# Recognition of NIP7 by a nanobody

The target is the 60S ribosome subunit biogenesis protein NIP7 homolog from *Dictyostelium discoideum*.

Target sequence: MRPMTEEESKTFFEKLIKFIGKNVTLLIQRKDEPYCFRIQKNKVYYVSEELMKRSQNIPREGLCSLGTCFGRFTKTGKFKLNITCLDYLAQYAKYKVWVKPSSEMSWMYGNNLLKAGLGRITEDTPANQGVVLFSMNDVPIGFGVTSKSTHECRKLDPQALVVYHYGDVGEYLRDEDIM

Starting nanobody, numbered sequentially along the chain: AVQLQASGGGFVQPGGSLRLSCAASGFDSYSLSSGWFRQAPGKEREFVSAINLVKDDTYYADSVKGRFTISRDNSKNTVYLQMNSLRAEDTATYYCARSLALLDSPNPSPSEFDVWGQGTQVTVSS

Predicted starting complex, target first:
């Protein structure tokens, strides 16, 4: 694993702050122990600096299992967050959406969230804002980007789109390549 | 650890121009912001300019707005300060700094910065 370049860092953090805003500093300056972001091939990992130090004798193929994969760079140079970082997104996101039980399975099959499936949304959530989606029992189930603001959501038809799907916990069951 | 090397200072006449460079080297840092501060003899270190390294938002002290421009070169891990229309009151040691925090204030204090360069002297004199 290597450090990200400044260009890679800019692209990565621009995507990440869309979801967690200023709380990105809490990932970089942890109070418990030092962590870092590292890239291997096109994937960005969040890993303990101590584990990185101890792992210098491990083959490079094994190093990916030591951290949390936040996502990958696409061939066009954009960054796509991966569901494996959901717990960090859920911990630090300011803006949240709660999905009605009747729509949880649709979300976990990769469908966008419609107004009919919207149980609750944080006050003053902007449109085009990264959000974490929760069940009505406060269990994180994915992340996405709002199509409409909190205010706009109050006036929508039940079939209107409110959150674009970006990732869901069902992806763990569909992704057999966990290397 | 990240090390910052400031360069480009010197002697210049009033109305002249200088371009300062701040190159980062060593252990790569996830610095989200970079800035320039200056300190004249007998004065406290004062804010000059800053850049948000994620969104490229720029900030300037009122005393330098319209004369100084901060920029970056992502490929060289370097931040620049272009100083035009220099005045005698711009004479100072200029320090570059980096912060792990995402700056959102137009007037950040020195305490918000984690890594500092050695400084480069700028002297504006007739």
């Amino acid at each position: 694993m290597r450090p990200m370049t400044e260009e890679e860092s800019k692209t990565f953090f621009e995507k990440l702050i869309k979801f967690i805003g200023k709380n990105v500093t809490l990932l970089i300056q942890r109070k418990d122990e030092p962590y870092c972001f590292r890239i291997q091939k096109n994937k960005v990992y969040y890993v303990s600096e101590e584990l990185m130090k101890r792992s210098q004798n491990i083959p490079r193929e094994g190093l990916c299992s030591l951290g949390t994969c936040f996502g990958r760079f696409t061939k066009t140079g954009k960054f796509k967050l991966n569901i494996t970082c959901l717990d960090y997104l859920a911990q630090y996101a300011k803006y949240k959406v709660w999905v009605k039980p009747s729509s949880e399975m649709s979300w976990m099959y990769g469908n966008n969230l419609l107004k009919a499936g919207l149980g609750r949304i944080t006050e003053d959530t902007p449109a085009n804002q990264g959000v974490v989606l929760f069940s009505m029992n406060d269990v994180p189930i994915g992340f996405g980007v709002t199509s409409k603001s909190t205010h706009e959501c109050r006036k929508l038809d039940p079939q209107a789109l409110v959150v674009y799907h970006y990732g869901d916990v069902g992806e763990y069951l569909r992704d057999e390549d966990i290397m | 650890a990240v090390q910052l090397q400031a360069s480009g200072g010197g002697f210049v006449q009033p109305g002249g121009s200088l371009r300062l460079s701040c190159a980062a080297s060593g252990f790569d840092s996830y610095s989200l912001s970079s800035g320039w501060f200056r300190q004249a003899p007998g004065k406290e270190r004062e804010f000059v300019s800053a850049i948000n390294l994620v969104k490229d938002d720029t900030y300037y002290a009122d005393s330098v707005k319209g004369r100084f421009t901060i920029s970056r070169d992502n490929s060289k891990n370097t931040v620049y300060l272009q100083m035009n229309s220099l005045r005698a009151e711009d004479t100072a040691t200029y320090y570059c700094a980096r912060s792990l925090a995402l700056l959102d204030s137009p007037n950040p204090s020195p305490s918000e910065f984690d890594v500092w360069g050695q400084g480069t002297q700028v002297t504006v004199s007739s």

All structures and binding effects described here are computed predictions, not experimental measurements.

## CDR1 and the target's strand

Y30N with D114N versus the starting sequence: the predicted advantage goes to the mutant. In CDR1, Tyr30 rests against the target's helical residues Phe13 and Ile28 and reaches a strand, where it touches Cys36 and hydrogen-bonds to Arg38. The smaller Asn30 keeps the helical contacts but engages the strand at target Phe37, hydrogen-bonding to its backbone, a role that suits a short amide. Binder Leu32 also gains contact with target Val24, and binder Leu102 forms a backbone hydrogen bond with target Thr25.

In CDR3, D114N removes a charge from a residue that only grazes target Gln29 in either form. Neither mutation can be credited separately, and both enter the parent sequence, the best design so far and the basis of the next mutant.

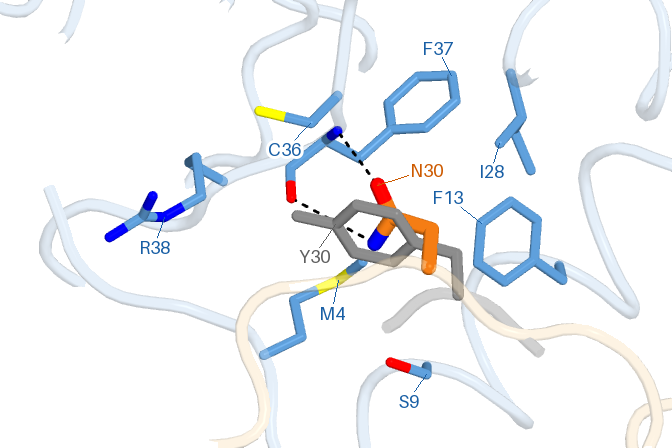
Y30N near target Phe13, Ile28, Cys36, Phe37 and Arg38, with the old side chain gray, the new one orange and target residues blue. Dashes in these pictures mark polar contacts in a single prediction; the text follows the consensus of the predictions, so the two can differ.

## The loops around target Thr25, Ile28 and Gln29

Consider A101L, which is predicted to leave binding about the same. Ala101 in CDR3 skims target Thr25 and Gln29, whereas the longer leucine settles against Thr25. Target Ile17 meanwhile exchanges binder Lys55 for binder Leu102 as a partner. The added bulk brings no clear benefit, and the parent sequence stands.

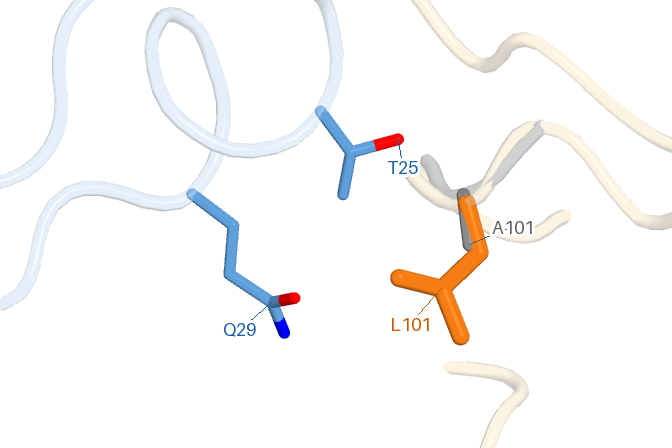
A101L beside target Thr25 and Gln29.

The combination of D28T, N30Y and A101L seems to do little to modelled binding. Binder residue 28 remains at the fringe of target Pro3, and the restored Tyr30 makes the same contacts as asparagine, including the bond to the target's Phe37 backbone. This time Leu101 only brushes target Thr25 and Gln29. The binder gains packing on target Lys10 and Ile17, but its Leu32 and Leu100 lose packing on target Val24, Ile28 and Gln29. These shifts may cancel, and the mutant is set aside.

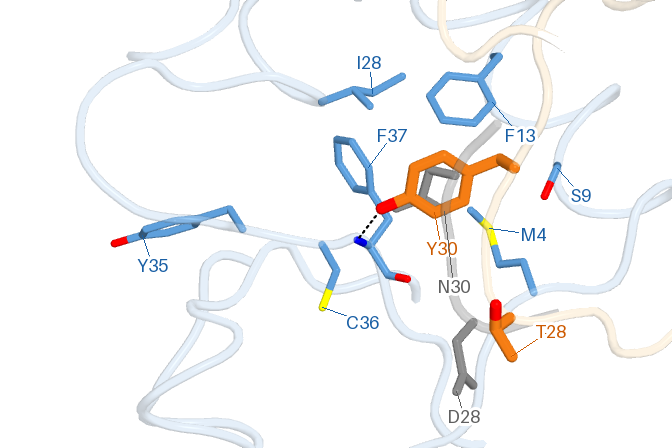
N30Y and D28T, with target residues including Met4, Phe13, Ile28 and Phe37.

Predicted binding by the L100S, A101S and D104S mutant trails that of the parent sequence by a wide margin. In the parent's CDR3, Leu100 covers target Ile28 and Gln29, Ala101 lies near target Thr25, and Asp104 forms a salt bridge with target Lys22. Serine offers neither leucine's nonpolar surface nor aspartate's charge, which may explain the decline. The mutant cannot be placed reliably on the target, however, so its contacts are unknown. It is dropped.

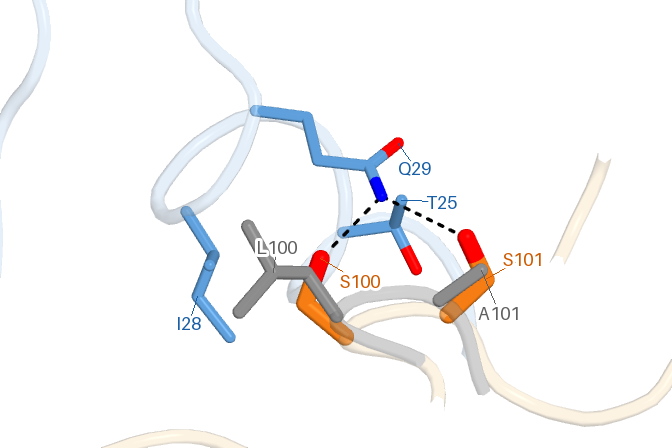
L100S and A101S with target Thr25, Ile28 and Gln29.

D56Y and L102I on the binder: computed binding falls sharply relative to the parent sequence. Asp56 in CDR2 pairs with target Lys10, while Leu102 in CDR3 touches target Val24 and makes a backbone hydrogen bond with Thr25. Tyrosine removes the negative charge, and isoleucine moves a branch closer to the backbone. With no dependable model of the complex, either could be responsible, and neither is kept.

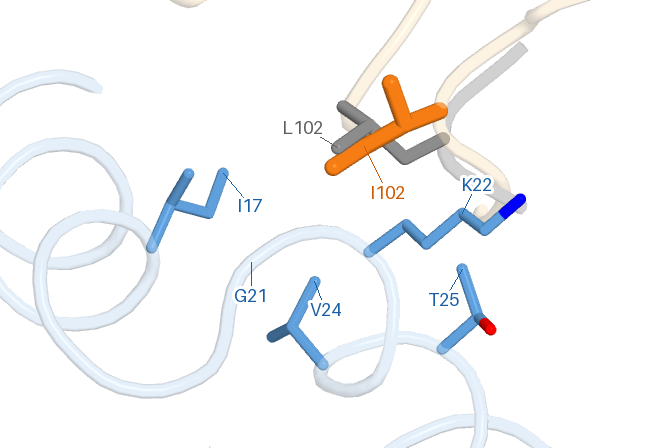
L102I with target Ile17, Gly21, Lys22, Val24 and Thr25.

L100T, D104N and N114T versus the parent sequence: a predicted tie. Thr100 preserves the packing on target Ile28 and Gln29 and adds a hydrogen bond to Gln29. Neutral Asn104 gives up the salt bridge to target Lys22, and Thr114 finds no lasting partner. A gain at binder position 100 may be offsetting a loss at 104. The parent sequence is unchanged.

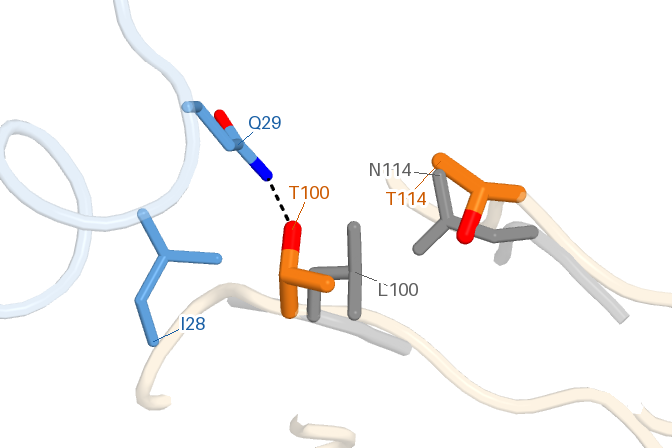
L100T and N114T with target Ile28 and Gln29.

Consider L100T alone, which improves predicted binding. Threonine retains leucine's contact with target Ile28 and hydrogen-bonds to target Gln29, while binder Asn30 picks up contact with target Cys36. A side chain bearing both a methyl and a hydroxyl plausibly suits this spot, where a nonpolar helical residue adjoins a polar loop residue. L100T joins the parent sequence.

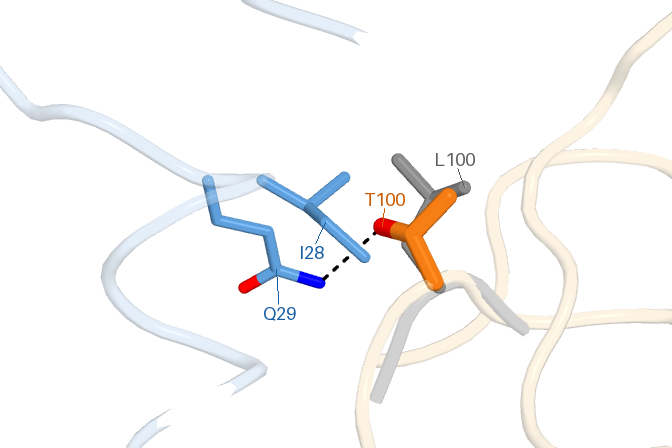
L100T beside target Ile28 and Gln29.

The combined N30Y, T100L and N114S change seems to hurt modelled binding. Tyr30 regains its hydrogen bond to target Arg38 but leaves Phe13, Leu100 cannot supply threonine's hydrogen bond to target Gln29, and Ser114 makes no consistent contact. Farther away, binder Leu32 and Lys55 release target Val24 and Ile17, and binder Leu102 loses its backbone bond to target Thr25. The losses suggest a poorer fit across the loops, though no single mutation can be blamed. The parent sequence is retained.

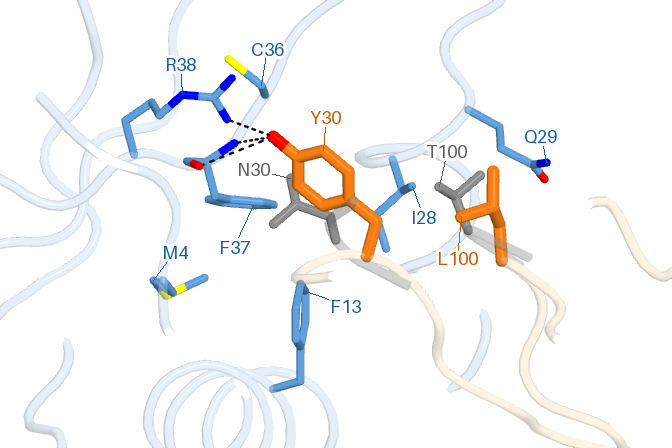
N30Y and T100L, with target residues including Phe13, Ile28, Gln29, Phe37 and Arg38.

## The target's N-terminal helix and its surroundings

Predicted binding by the D28T, K55Q and A101L mutant surpasses that of the parent sequence. Asp28 has only glancing contact with target Pro3 and Arg38, whereas Thr28 lies against Glu6 in the target's N-terminal helix. Removing a negative charge may ease that approach. In CDR2, Gln55 touches target Ile17 as lysine did, and in CDR3, Leu101 makes fuller contact with target Thr25. The gain comes despite the loss of a salt bridge between framework Arg72 and target Glu6.

D28T and A101L both appear in earlier ties, but the different backgrounds prevent assigning the credit to K55Q. All three pass into the parent sequence.

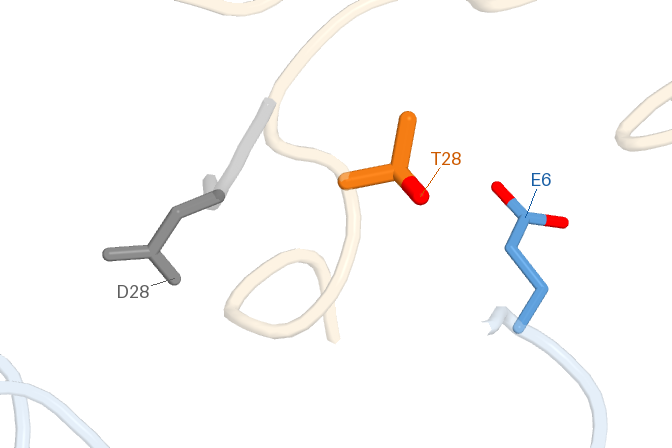
D28T beside target Glu6, with the old binder superimposed on the new pose.

T28E and L102S on the binder: expected binding drops far below that of the parent sequence. Glutamate puts a negative charge where Thr28 meets target Glu6, and serine removes the hydrocarbon with which Leu102 spans target Ile17 and Val24. Repulsion and lost nonpolar packing are both plausible causes, but the mutant's placement is too uncertain to confirm either. It is discarded.

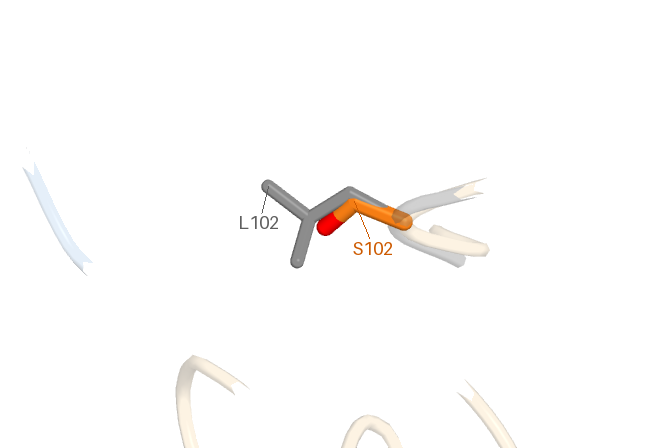
L102S, with the old binder superimposed on the new pose and no target residue near enough to draw.

F27R, V54H and L101H versus the parent sequence: a large predicted advantage to the parent, which is kept. Binder Phe27 lies against target Pro3 and Arg38, and binder Leu101 against target Thr25. Val54 in CDR2 sits on target Phe13, Glu14 and Ile17, with a backbone hydrogen bond to Lys10. Each mutation replaces a nonpolar side chain with a polar or charged one. Arginine might repel target Arg38, and histidine might crowd the valine's site, but there is no trustworthy pose in which to check.

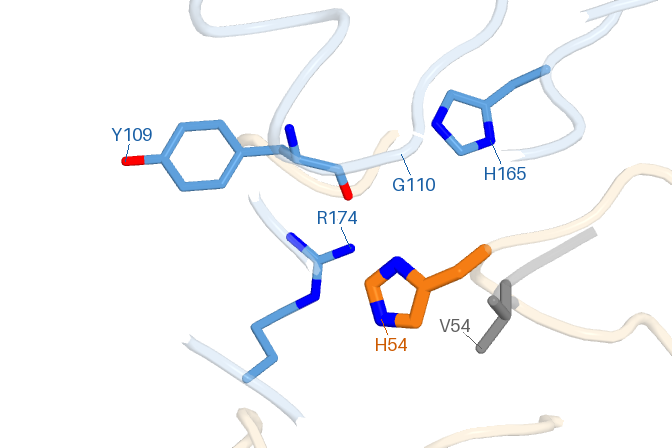
V54H with target Tyr109, Gly110, His165 and Arg174, the old binder superimposed on the new pose.

Consider F27Y, S29N and D56Y, which together worsen predicted binding. Tyr27 keeps phenylalanine's packing and adds a hydrogen bond to the backbone of target Phe37. Asn29 stays against target Met4 and bonds to its backbone, in place of serine's backbone bond with target Ser9. Tyr56 touches target Lys10 but cannot form aspartate's salt bridge. Target Glu6 also switches from binder Arg98 to Arg72, and binder Leu102 leaves target Val24. The new hydrogen bonds apparently fail to repay the losses, and the mutant is not kept.

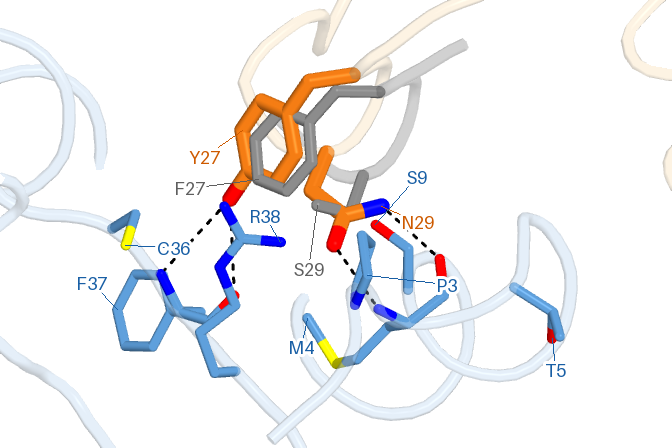
S29N and F27Y, with target residues including Pro3, Met4, Ser9, Phe37 and Arg38.

## The polar sites at target Gln29 and Lys10

The T100L change seems to make little difference to computed binding. Leucine keeps contact with target Ile28 but loses threonine's interactions with Gln29 and its backbone bond with Thr25. Binder Phe27 and Ser29 also lose contacts with target Pro3 and Ser9, respectively. These losses do not explain a tie, and threonine's earlier advantage may depend on the surrounding sequence. Thr100 stays in the parent sequence.

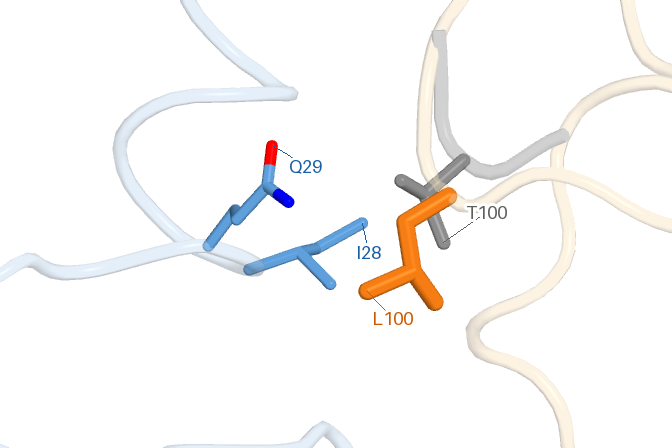
T100L beside target Ile28 and Gln29.

Predicted binding by the D56Y mutant falls far short of that of the parent sequence. Tyrosine again lies against target Lys10 without pairing with its charge. The backbone hydrogen bonds from binder Val54 to target Lys10 and from binder Ser29 to target Ser9 also disappear, and new contacts with target Thr5 and Glu6 do not compensate. Because this mutation is made alone, it points to Asp56 as an anchor, probably through its salt bridge. It could also account for the earlier decline alongside L102I, leaving isoleucine's own effect unknown. Asp56 is retained.

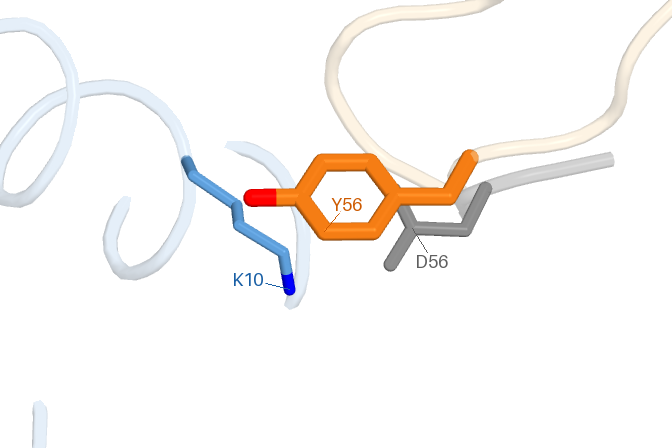
D56Y beside target Lys10.

## The interface as a whole

The best design carries D28T, Y30N, K55Q, L100T, A101L and D114N. It is predicted to bind far better than the starting nanobody, with moderate confidence in the modelled interface.

Final sequence: AVQLQASGGGFVQPGGSLRLSCAASGFTSNSLSSGWFRQAPGKEREFVSAINLVQDDTYYADSVKGRFTISRDNSKNTVYLQMNSLRAEDTATYYCARSTLLLDSPNPSPSEFNVWGQGTQVTVSS

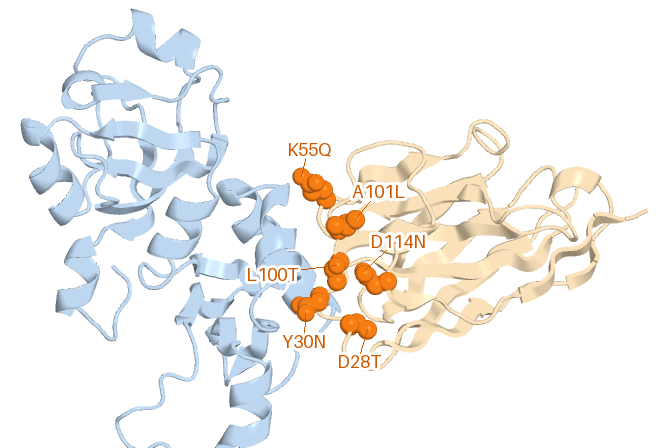
The final complex, with the target pale blue, the binder pale orange and side chains that differ from the start as orange spheres.

The predictions favor a binder that covers the nonpolar face of the target's helices and pairs with the charges around it. The clearest preference is for aspartate at binder position 56, opposite target Lys10. Binder Arg98 and Asp104 pair with target Glu6 and Lys22, although neither is tested alone. Nonpolar side chains at binder positions 32, 54 and 102 together cover target Phe13, Ile17, Val24 and Ile28, while binder Phe27 covers target Pro3 and Arg38.

Beside this face, the models favor compact, neutral polar residues. Threonine at binder position 100 serves both target Ile28 and Gln29, though leucine does about as well in the final background. Binder Thr28 and Asn30 fit the same pattern but, like Gln55, Leu101 and Asn114, are supported only as parts of combinations.

The predictions argue most directly against replacing binder Asp56 with tyrosine. On the less specific evidence of combined mutations, they also discourage an acidic side chain facing target Glu6, serines in place of the CDR3 contact residues, and bulky polar or charged replacements at binder positions 27, 54 and 101.